# Mutating a nanobody against palladin

The target is an Ig-like C2-type domain of human palladin: PRFIQKLRSQEVAEGSRVYLECRVTGNPTPRVRWFCEGKELHNTPDIQIHCEGGDLHTLIIAEAFEDDTGRYTCLATNPSGSDTTSAEVF

The starting binder is a nanobody (VHH): EVQLVESGGGLVQPGGSLTLSCAASGFIFGFILMAWYRQAPGKKRELVAYIADNGDKLYMKSVKGRFTISRDNAKNSVYLQMNSLRAEDTAVYYCAAEAALNFESYWGQGTLVTVSS

Predicted starting complex, target first:
């Protein structure tokens, strides 16, 4: 897989929404996982992970706190290989 | 059939070092991802580090700068060099790998690392 739109670093205020998006292509459709500082992220009431159109992947944090700052990584894998994109949230 | 076998665990004093090794056997077209996870008593299993087929690496925050993941594709092996060990690093460490062919995840049986004086 290959990221055709990479994550972009952003500055967020405490209590604000964090919105990260990237686009990845690959055949078969890549499996995507998200990490913050090495901790894998999953859907929770505070964290929403979405895929639209098979290529757009978004991570949304409804209310960011100090613990949500750091380096975010999106990892895409399929049988052909892997690709990653990372960005800082500060 | 793919099997992962960990080695290198043991008892070490704080500040010490250990090298964990994991060898994969069986018919392998290559792993997309190889990783180390750990599980401390009473805690959820957590990712320690991964290394992708293209050499990209990721470390959990608490081990960054102290642990180094590497892989040897010729031996189908992944390694974790653990330096400056702390009591909180005590856990069973698991080798994991994801095969390119079928997205199957494979797990070893675990090797215990105890950091205690």
């Amino acid at each position: 897989p290959r990221f055709i739109q990479k994550l972009r670093s952003q500055e967020v205020a405490e209590g604000s929404r964090v919105y990260l998006e990237c686009r990845v292509t690959g055949n078969p459709t890549p499996r995507v996982r998200w990490f913050c500082e090495g901790k894998e992220l999953h859907n929770t009431p505070d964290i929403q992970i979405h895929c639209e159109g098979g290529d757009l992947h978004t991570l949304i944090i409804a209310e960011a706190f100090e613990d949500d700052t750091g380096r975010y990584t999106c990892l895409a894998t399929n049988p052909s290989g892997s690709d990653t994109t990372s960005a800082e949230v500060f | 059939e793919v099997q992962l076998v960990e080695s290198g665990g043991g008892l070490v004093q704080p500040g010490g070092s250990l090298t964990l090794s994991c060898a994969a056997s069986g018919f392998i077209f290559g792993f997309i991802l190889m990783a180390w996870y750990r599980q401390a008593p009473g805690k959820k299993r957590e990712l320690v580090a991964y290394i992708a087929d293209n050499g990209d690496k990721l470390y959990m925050k608490s081990v960054k700068g102290r642990f180094t993941i590497s892989r040897d594709n010729a031996k189908n092996s992944v390694y974790l060099q653990m330096n400056s060990l702390r009591a909180e690093d005590t856990a069973v460490y698991y080798c994991a790998a994801e095969a390119a062919l079928n997205f199957e995840s494979y797990w070893g049986q675990g090797t215990l690392v105890t950091v205690s004086s």

The site spans target strands bearing hydrophobic Phe35 and Leu75, positive Arg31 and Arg33, and the mostly small residues from Thr77 to Thr84, which turn around Pro79. Numbering is sequential along each chain, and residues belong to the binder unless assigned to the target. All structures and binding effects here, however plausible, are predicted rather than measured.

## Design 1

Problem: What do Asp53Asn and Asp56Leu, both in CDR2, do to the starting design?

Solution: Predicted affinity decreases. Asp53 originally hydrogen-bonds to target Ser82, and Asp56 to target Thr84. The variant has no reliable placement, but disturbing these bonds may outweigh relieving the repulsion between Asp56 and target Asp83.

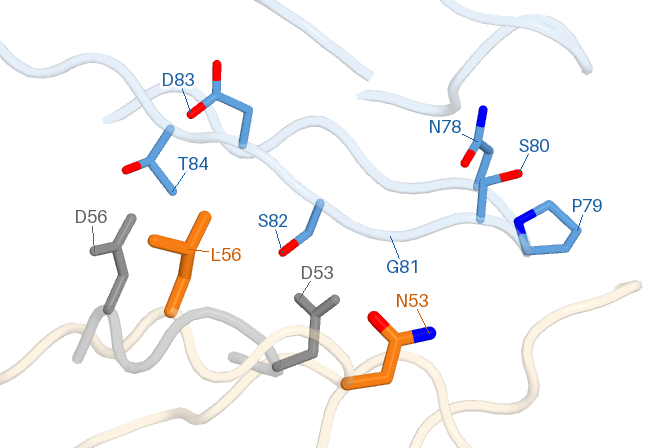
Asp53Asn and Asp56Leu, with old side chains gray and new ones orange, beside target Asn78 through Thr84 in blue. The close-ups each come from a single predicted structure, whose polar contacts are dashed; the description keeps to bonds found in a majority of the models.

## Design 2

Problem: How does Tyr59Arg in CDR2 fare with Ala100Ile in CDR3?

Solution: The pair underperforms in silico. Tyr59 only grazes target Glu37 and Gly38, while Ala100 rests against target Pro79. Branched isoleucine might crowd that proline, though the new arrangement is uncertain.

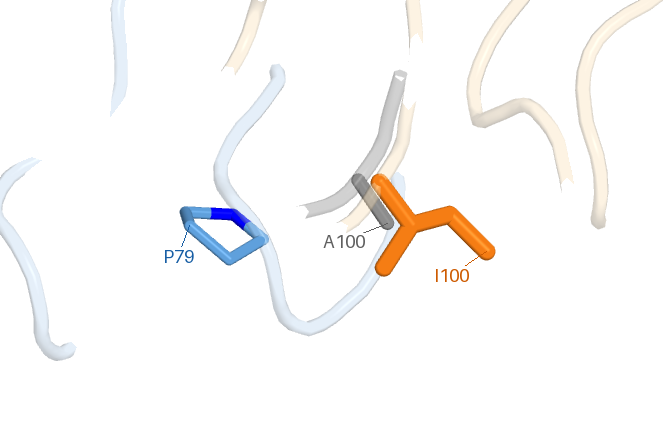
Ala100Ile beside target Pro79.

## Design 3

Problem: What follows from Ile32Val and Leu33Ile in CDR1?

Solution: Predicted affinity is lower. Ile32 lies against target Thr77, Asn78 and Gly81, and Leu33 against target Leu75. Both replacements remain hydrophobic, so shape probably matters, but no dependable structure shows how.

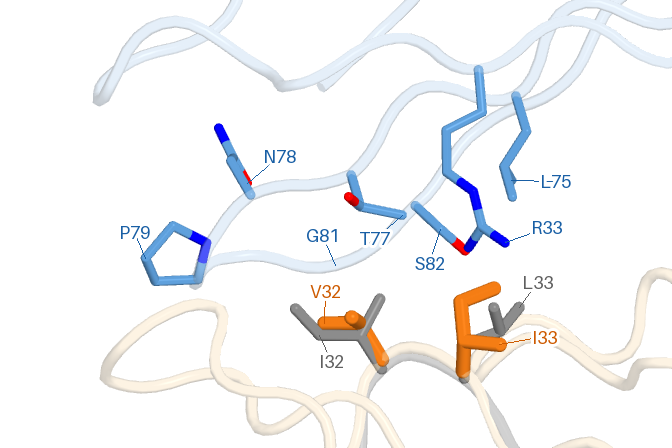
Ile32Val and Leu33Ile near target Leu75, Thr77, Asn78 and Gly81.

## Design 4

Problem: CDR2 takes Asp53Phe and Asn54Asp. What happens?

Solution: Predicted affinity decreases, and the binding mode is unresolved. Phenylalanine cannot reproduce aspartate's side-chain hydrogen bonding to target Ser82. Asn54 brushes target Asp83, so an acid there could also bring repulsion.

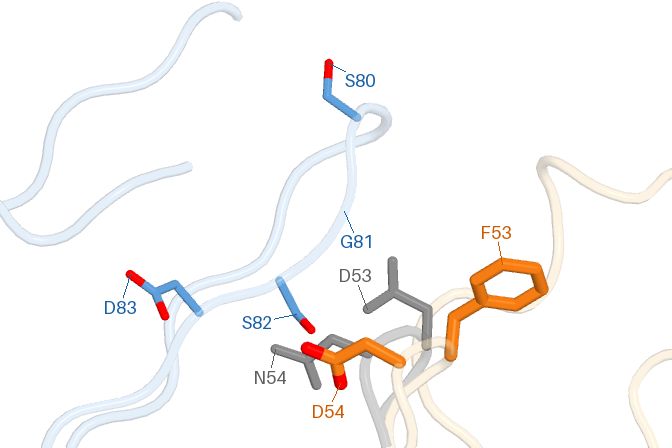
Asp53Phe and Asn54Asp, overlaid on the earlier pose, near target Ser80 through Asp83.

## Design 5

Problem: What is the effect of Ile32Trp in CDR1 with Phe103Glu in CDR3?

Solution: This design underperforms in silico and cannot be placed reliably. Both original residues cover target Thr77 and Asn78, with Phe103 also reaching target Pro79. Tryptophan may be too bulky at 32, or glutamate may poorly replace a nonpolar ring.

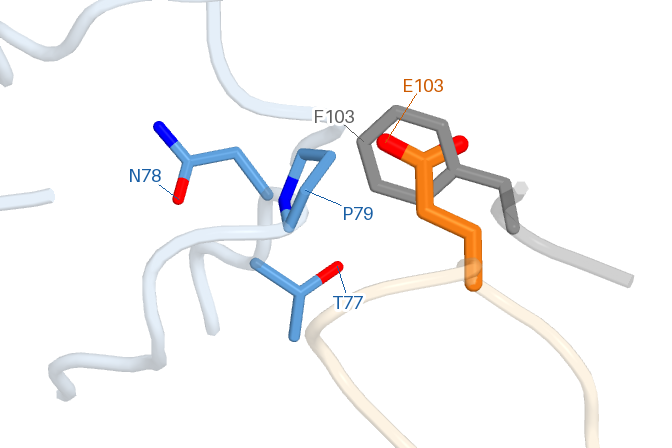
Phe103Glu beside target Thr77, Asn78 and Pro79.

## Design 6

Problem: How do Phe29Gly in CDR1 and Leu101Asp in CDR3 compare with the running best?

Solution: Predicted affinity is essentially unchanged, and neither is kept. Position 29 makes no lasting contact before or after, and position 101 loses only a glancing touch with target Pro79, which probably explains the tolerance.

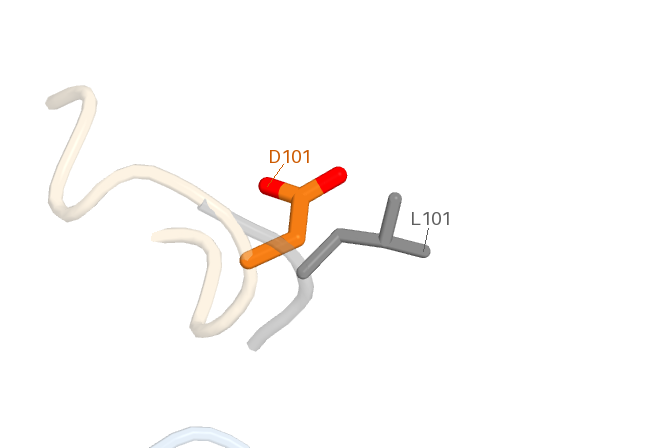
Leu101Asp, with no target residue close enough to draw.

## Design 7

Problem: What results from Leu33Trp in CDR1 and Tyr50Arg in CDR2?

Solution: Predicted affinity is lower. Leu33 and Tyr50 both meet target Leu75, and Tyr50 also covers target Phe35. The new contacts are uncertain, but added bulk and charge plausibly suit this hydrophobic patch poorly.

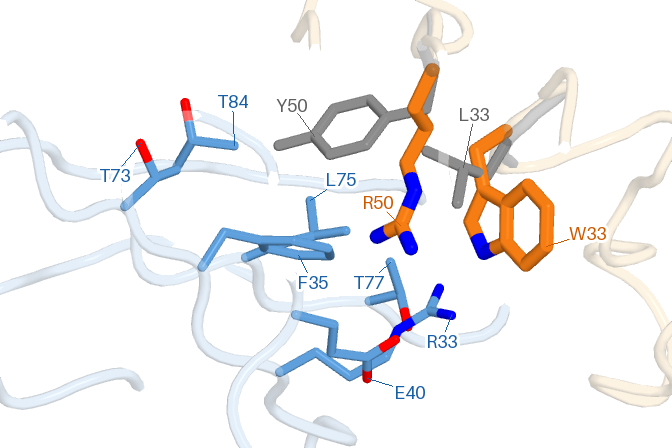
Leu33Trp and Tyr50Arg, overlaid on the earlier pose, near target Arg33, Phe35 and Leu75.

## Design 8

Problem: How does CDR2 respond to Ala52Ile with Asp56Leu?

Solution: The variant underperforms in silico, without a settled orientation. Ala52 just reaches target Ser82, where isoleucine may fit badly, and Leu56 cannot keep the side-chain hydrogen bond to target Thr84. Asp56Leu also features in design 1, but never alone, so its share is unknown.

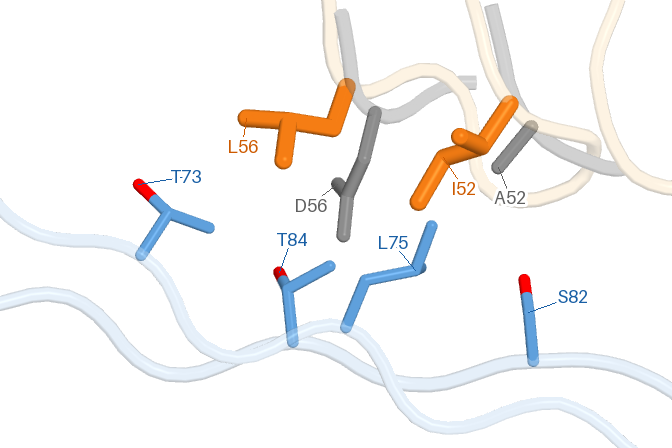
Ala52Ile and Asp56Leu near target Thr73, Leu75, Ser82 and Thr84.

## Design 9

Problem: What do Leu58Phe in CDR2 and Phe103His in CDR3 change?

Solution: Predicted affinity decreases. Leu58 fits against target Phe35 and Gly38, where a rigid ring may sit awkwardly. Histidine offers target Pro79 a smaller, more polar surface than phenylalanine. Without a trustworthy structure, either explanation is possible.

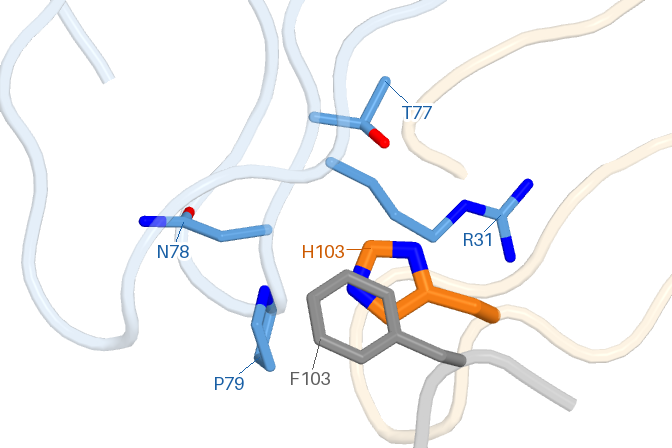
Phe103His near target Arg31, Thr77, Asn78 and Pro79.

## Design 10

Problem: Leu33Arg in CDR1 accompanies Asp53Ser in CDR2. What is the outcome?

Solution: Predicted affinity is lower, and the geometry is unclear. Arginine would replace a hydrophobic contact with target Leu75 by a charge near target Arg33. Serine may be too short to preserve Asp53's bonds to target Ser82.

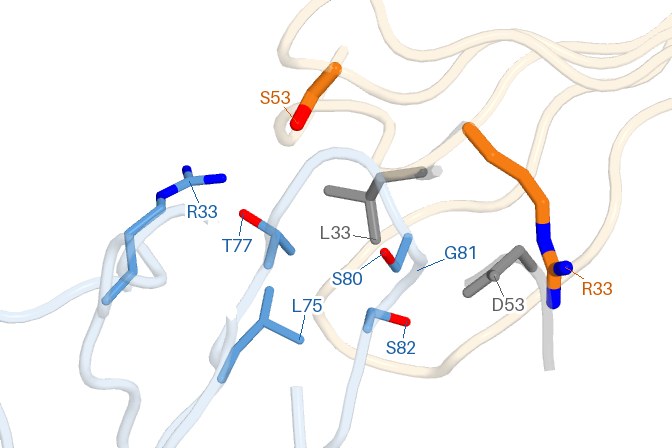
Leu33Arg and Asp53Ser near target Arg33, Leu75 and Ser82.

## Design 11

Problem: What follows from Ala52Thr in CDR2 and Leu101Glu in CDR3?

Solution: This design outperforms the start in silico and becomes the running best. Thr52 rests against target Ser82, which alanine only grazes, while position 101 still just skims target Pro79. Elsewhere, Ile32 gains contact with target Pro79 and Leu33 loses target Leu75. Threonine may fill a small polar gap, although Glu101 could also contribute.

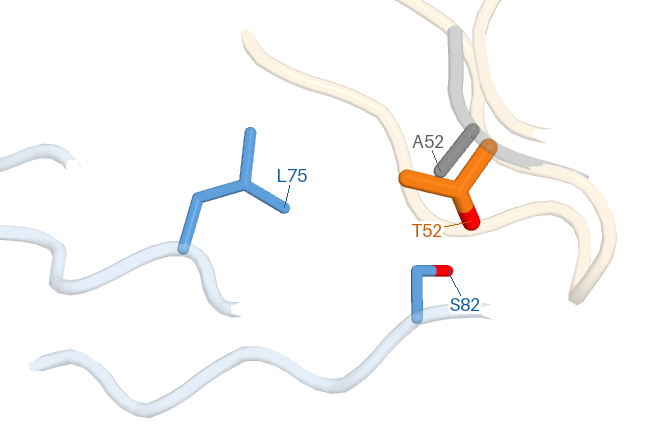
Ala52Thr beside target Leu75 and Ser82.

## Design 12

Problem: How does Asn54Lys in CDR2 fare with Phe103Trp in CDR3?

Solution: Predicted affinity increases greatly, and both mutations carry forward. Lys54 retains the hydrogen bond that Asn54 now makes to the backbone of target Ser82. Trp103 keeps contact with target Arg31, Asn78 and Pro79, trades target Thr77 for Pro28, and adds a backbone hydrogen bond to target Arg31.

Meanwhile, Glu98 gains a hydrogen bond to target Thr77, Ile32 regains target Asn78, and Leu33 regains target Leu75. The broad indole ring plausibly seats the interface better against these prolines and the arginine, though neither mutation is tested alone.

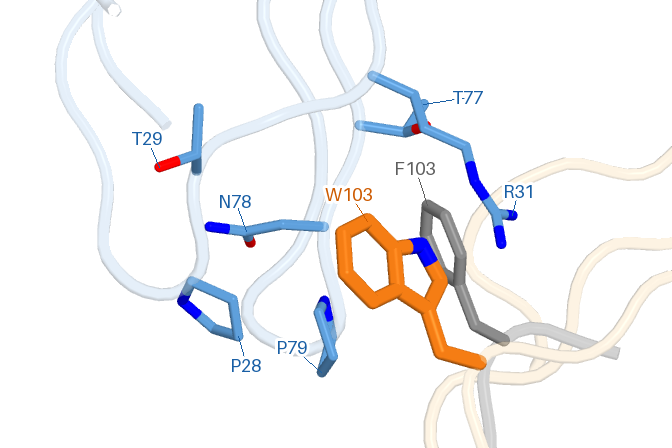
Phe103Trp near target Pro28, Arg31, Asn78 and Pro79.

## Design 13

Problem: What do Phe29Gly in CDR1 and Ser105Thr in CDR3 do?

Solution: Predicted affinity is higher, making this the running best. The contacts do not explain why: Ser105 only brushes target Arg31, and Phe29, Gly29 and Thr105 have no persistent target partner.

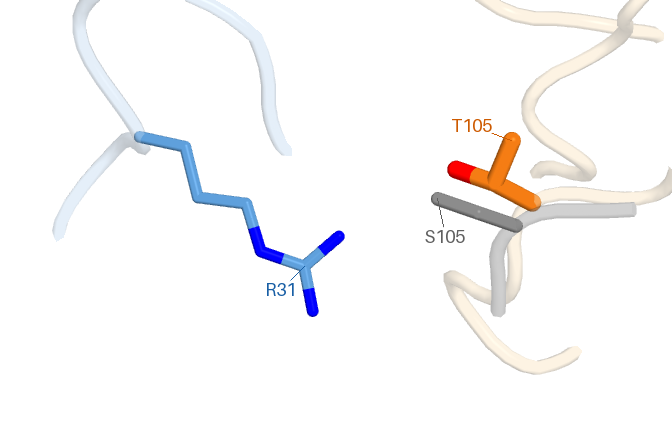
Ser105Thr near target Arg31.

## Design 14

Problem: CDR2 receives Tyr50Lys and Leu58Val. How does it compare?

Solution: Predicted affinity decreases sharply, and no reliable arrangement emerges. Tyr50 and Leu58 share target Phe35, also meeting target Leu75 and Gly38 respectively. A charged lysine and a shorter valine probably leave this patch poorly covered.

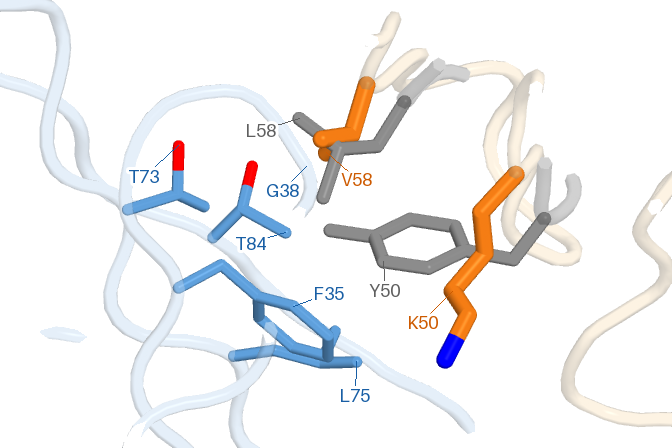
Tyr50Lys and Leu58Val near target Phe35, Gly38 and Leu75.

## Design 15

Problem: What happens with Ile32Val in CDR1 and Leu58Phe in CDR2?

Solution: The pair underperforms by a wide margin in silico. Val32 exchanges target Asn78 for Ser82, and Phe58 leaves target Phe35 and Gly38 for Thr73. These losses apparently outweigh the new contacts, including one between Trp103 and target Pro30. This agrees with designs 3 and 9, without isolating either mutation.

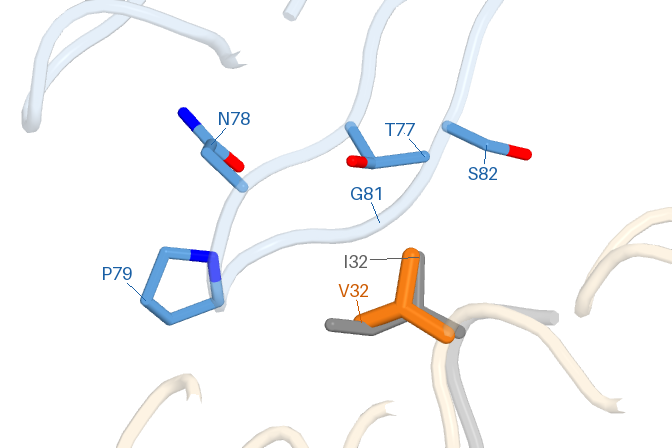
Ile32Val near target Thr77, Asn78, Pro79, Gly81 and Ser82.

## Design 16

Problem: What is the effect of Leu58Met and Tyr59His in CDR2?

Solution: Predicted affinity is lower. Met58 keeps target Phe35 and Gly38 and adds target Thr73, while His59 loses a faint touch with target Glu37. These contacts offer little explanation, though methionine's flexibility might carry a cost.

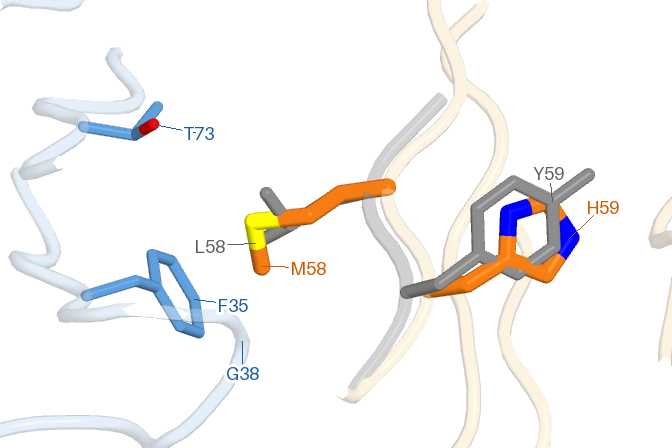
Leu58Met and Tyr59His near target Phe35, Gly38 and Thr73.

## What the target wants

The overall best is design 13, carrying Phe29Gly, Ala52Thr, Asn54Lys, Leu101Glu, Phe103Trp and Ser105Thr: EVQLVESGGGLVQPGGSLTLSCAASGFIGGFILMAWYRQAPGKKRELVAYITDKGDKLYMKSVKGRFTISRDNAKNSVYLQMNSLRAEDTAVYYCAAEAAENWETYWGQGTLVTVSS

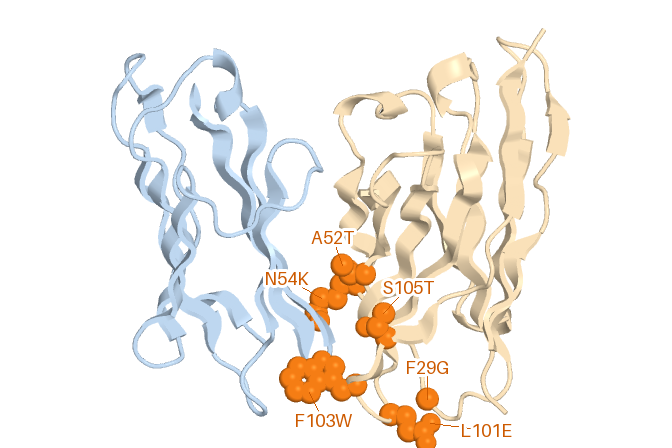
The final complex, with the target pale blue, the binder pale orange and mutated side chains as orange spheres.

Its predicted affinity is far higher than the start's, and its interface is modelled with moderate confidence. Because the mutations come in pairs, individual preferences remain inferences.

The predictions favor hydrophobic cover of target Phe35 and Leu75 by Leu33, framework Leu47, Tyr50 and Leu58, with Ile32 and a large aromatic Trp103 around target Pro79. At target Ser82, they favor compact Thr52 and hydrogen bonds from Asp53 and Lys54. Acidic Glu98 forms salt bridges with target Arg31 and Arg33, and framework Lys61 bonds backbone to backbone with target Glu37, though neither position is varied.

The predictions argue against positive charge at 33 or 50, resizing Ile32, reshaping Leu58, replacing Asp53, putting leucine at 56, or placing a smaller polar side chain at 103.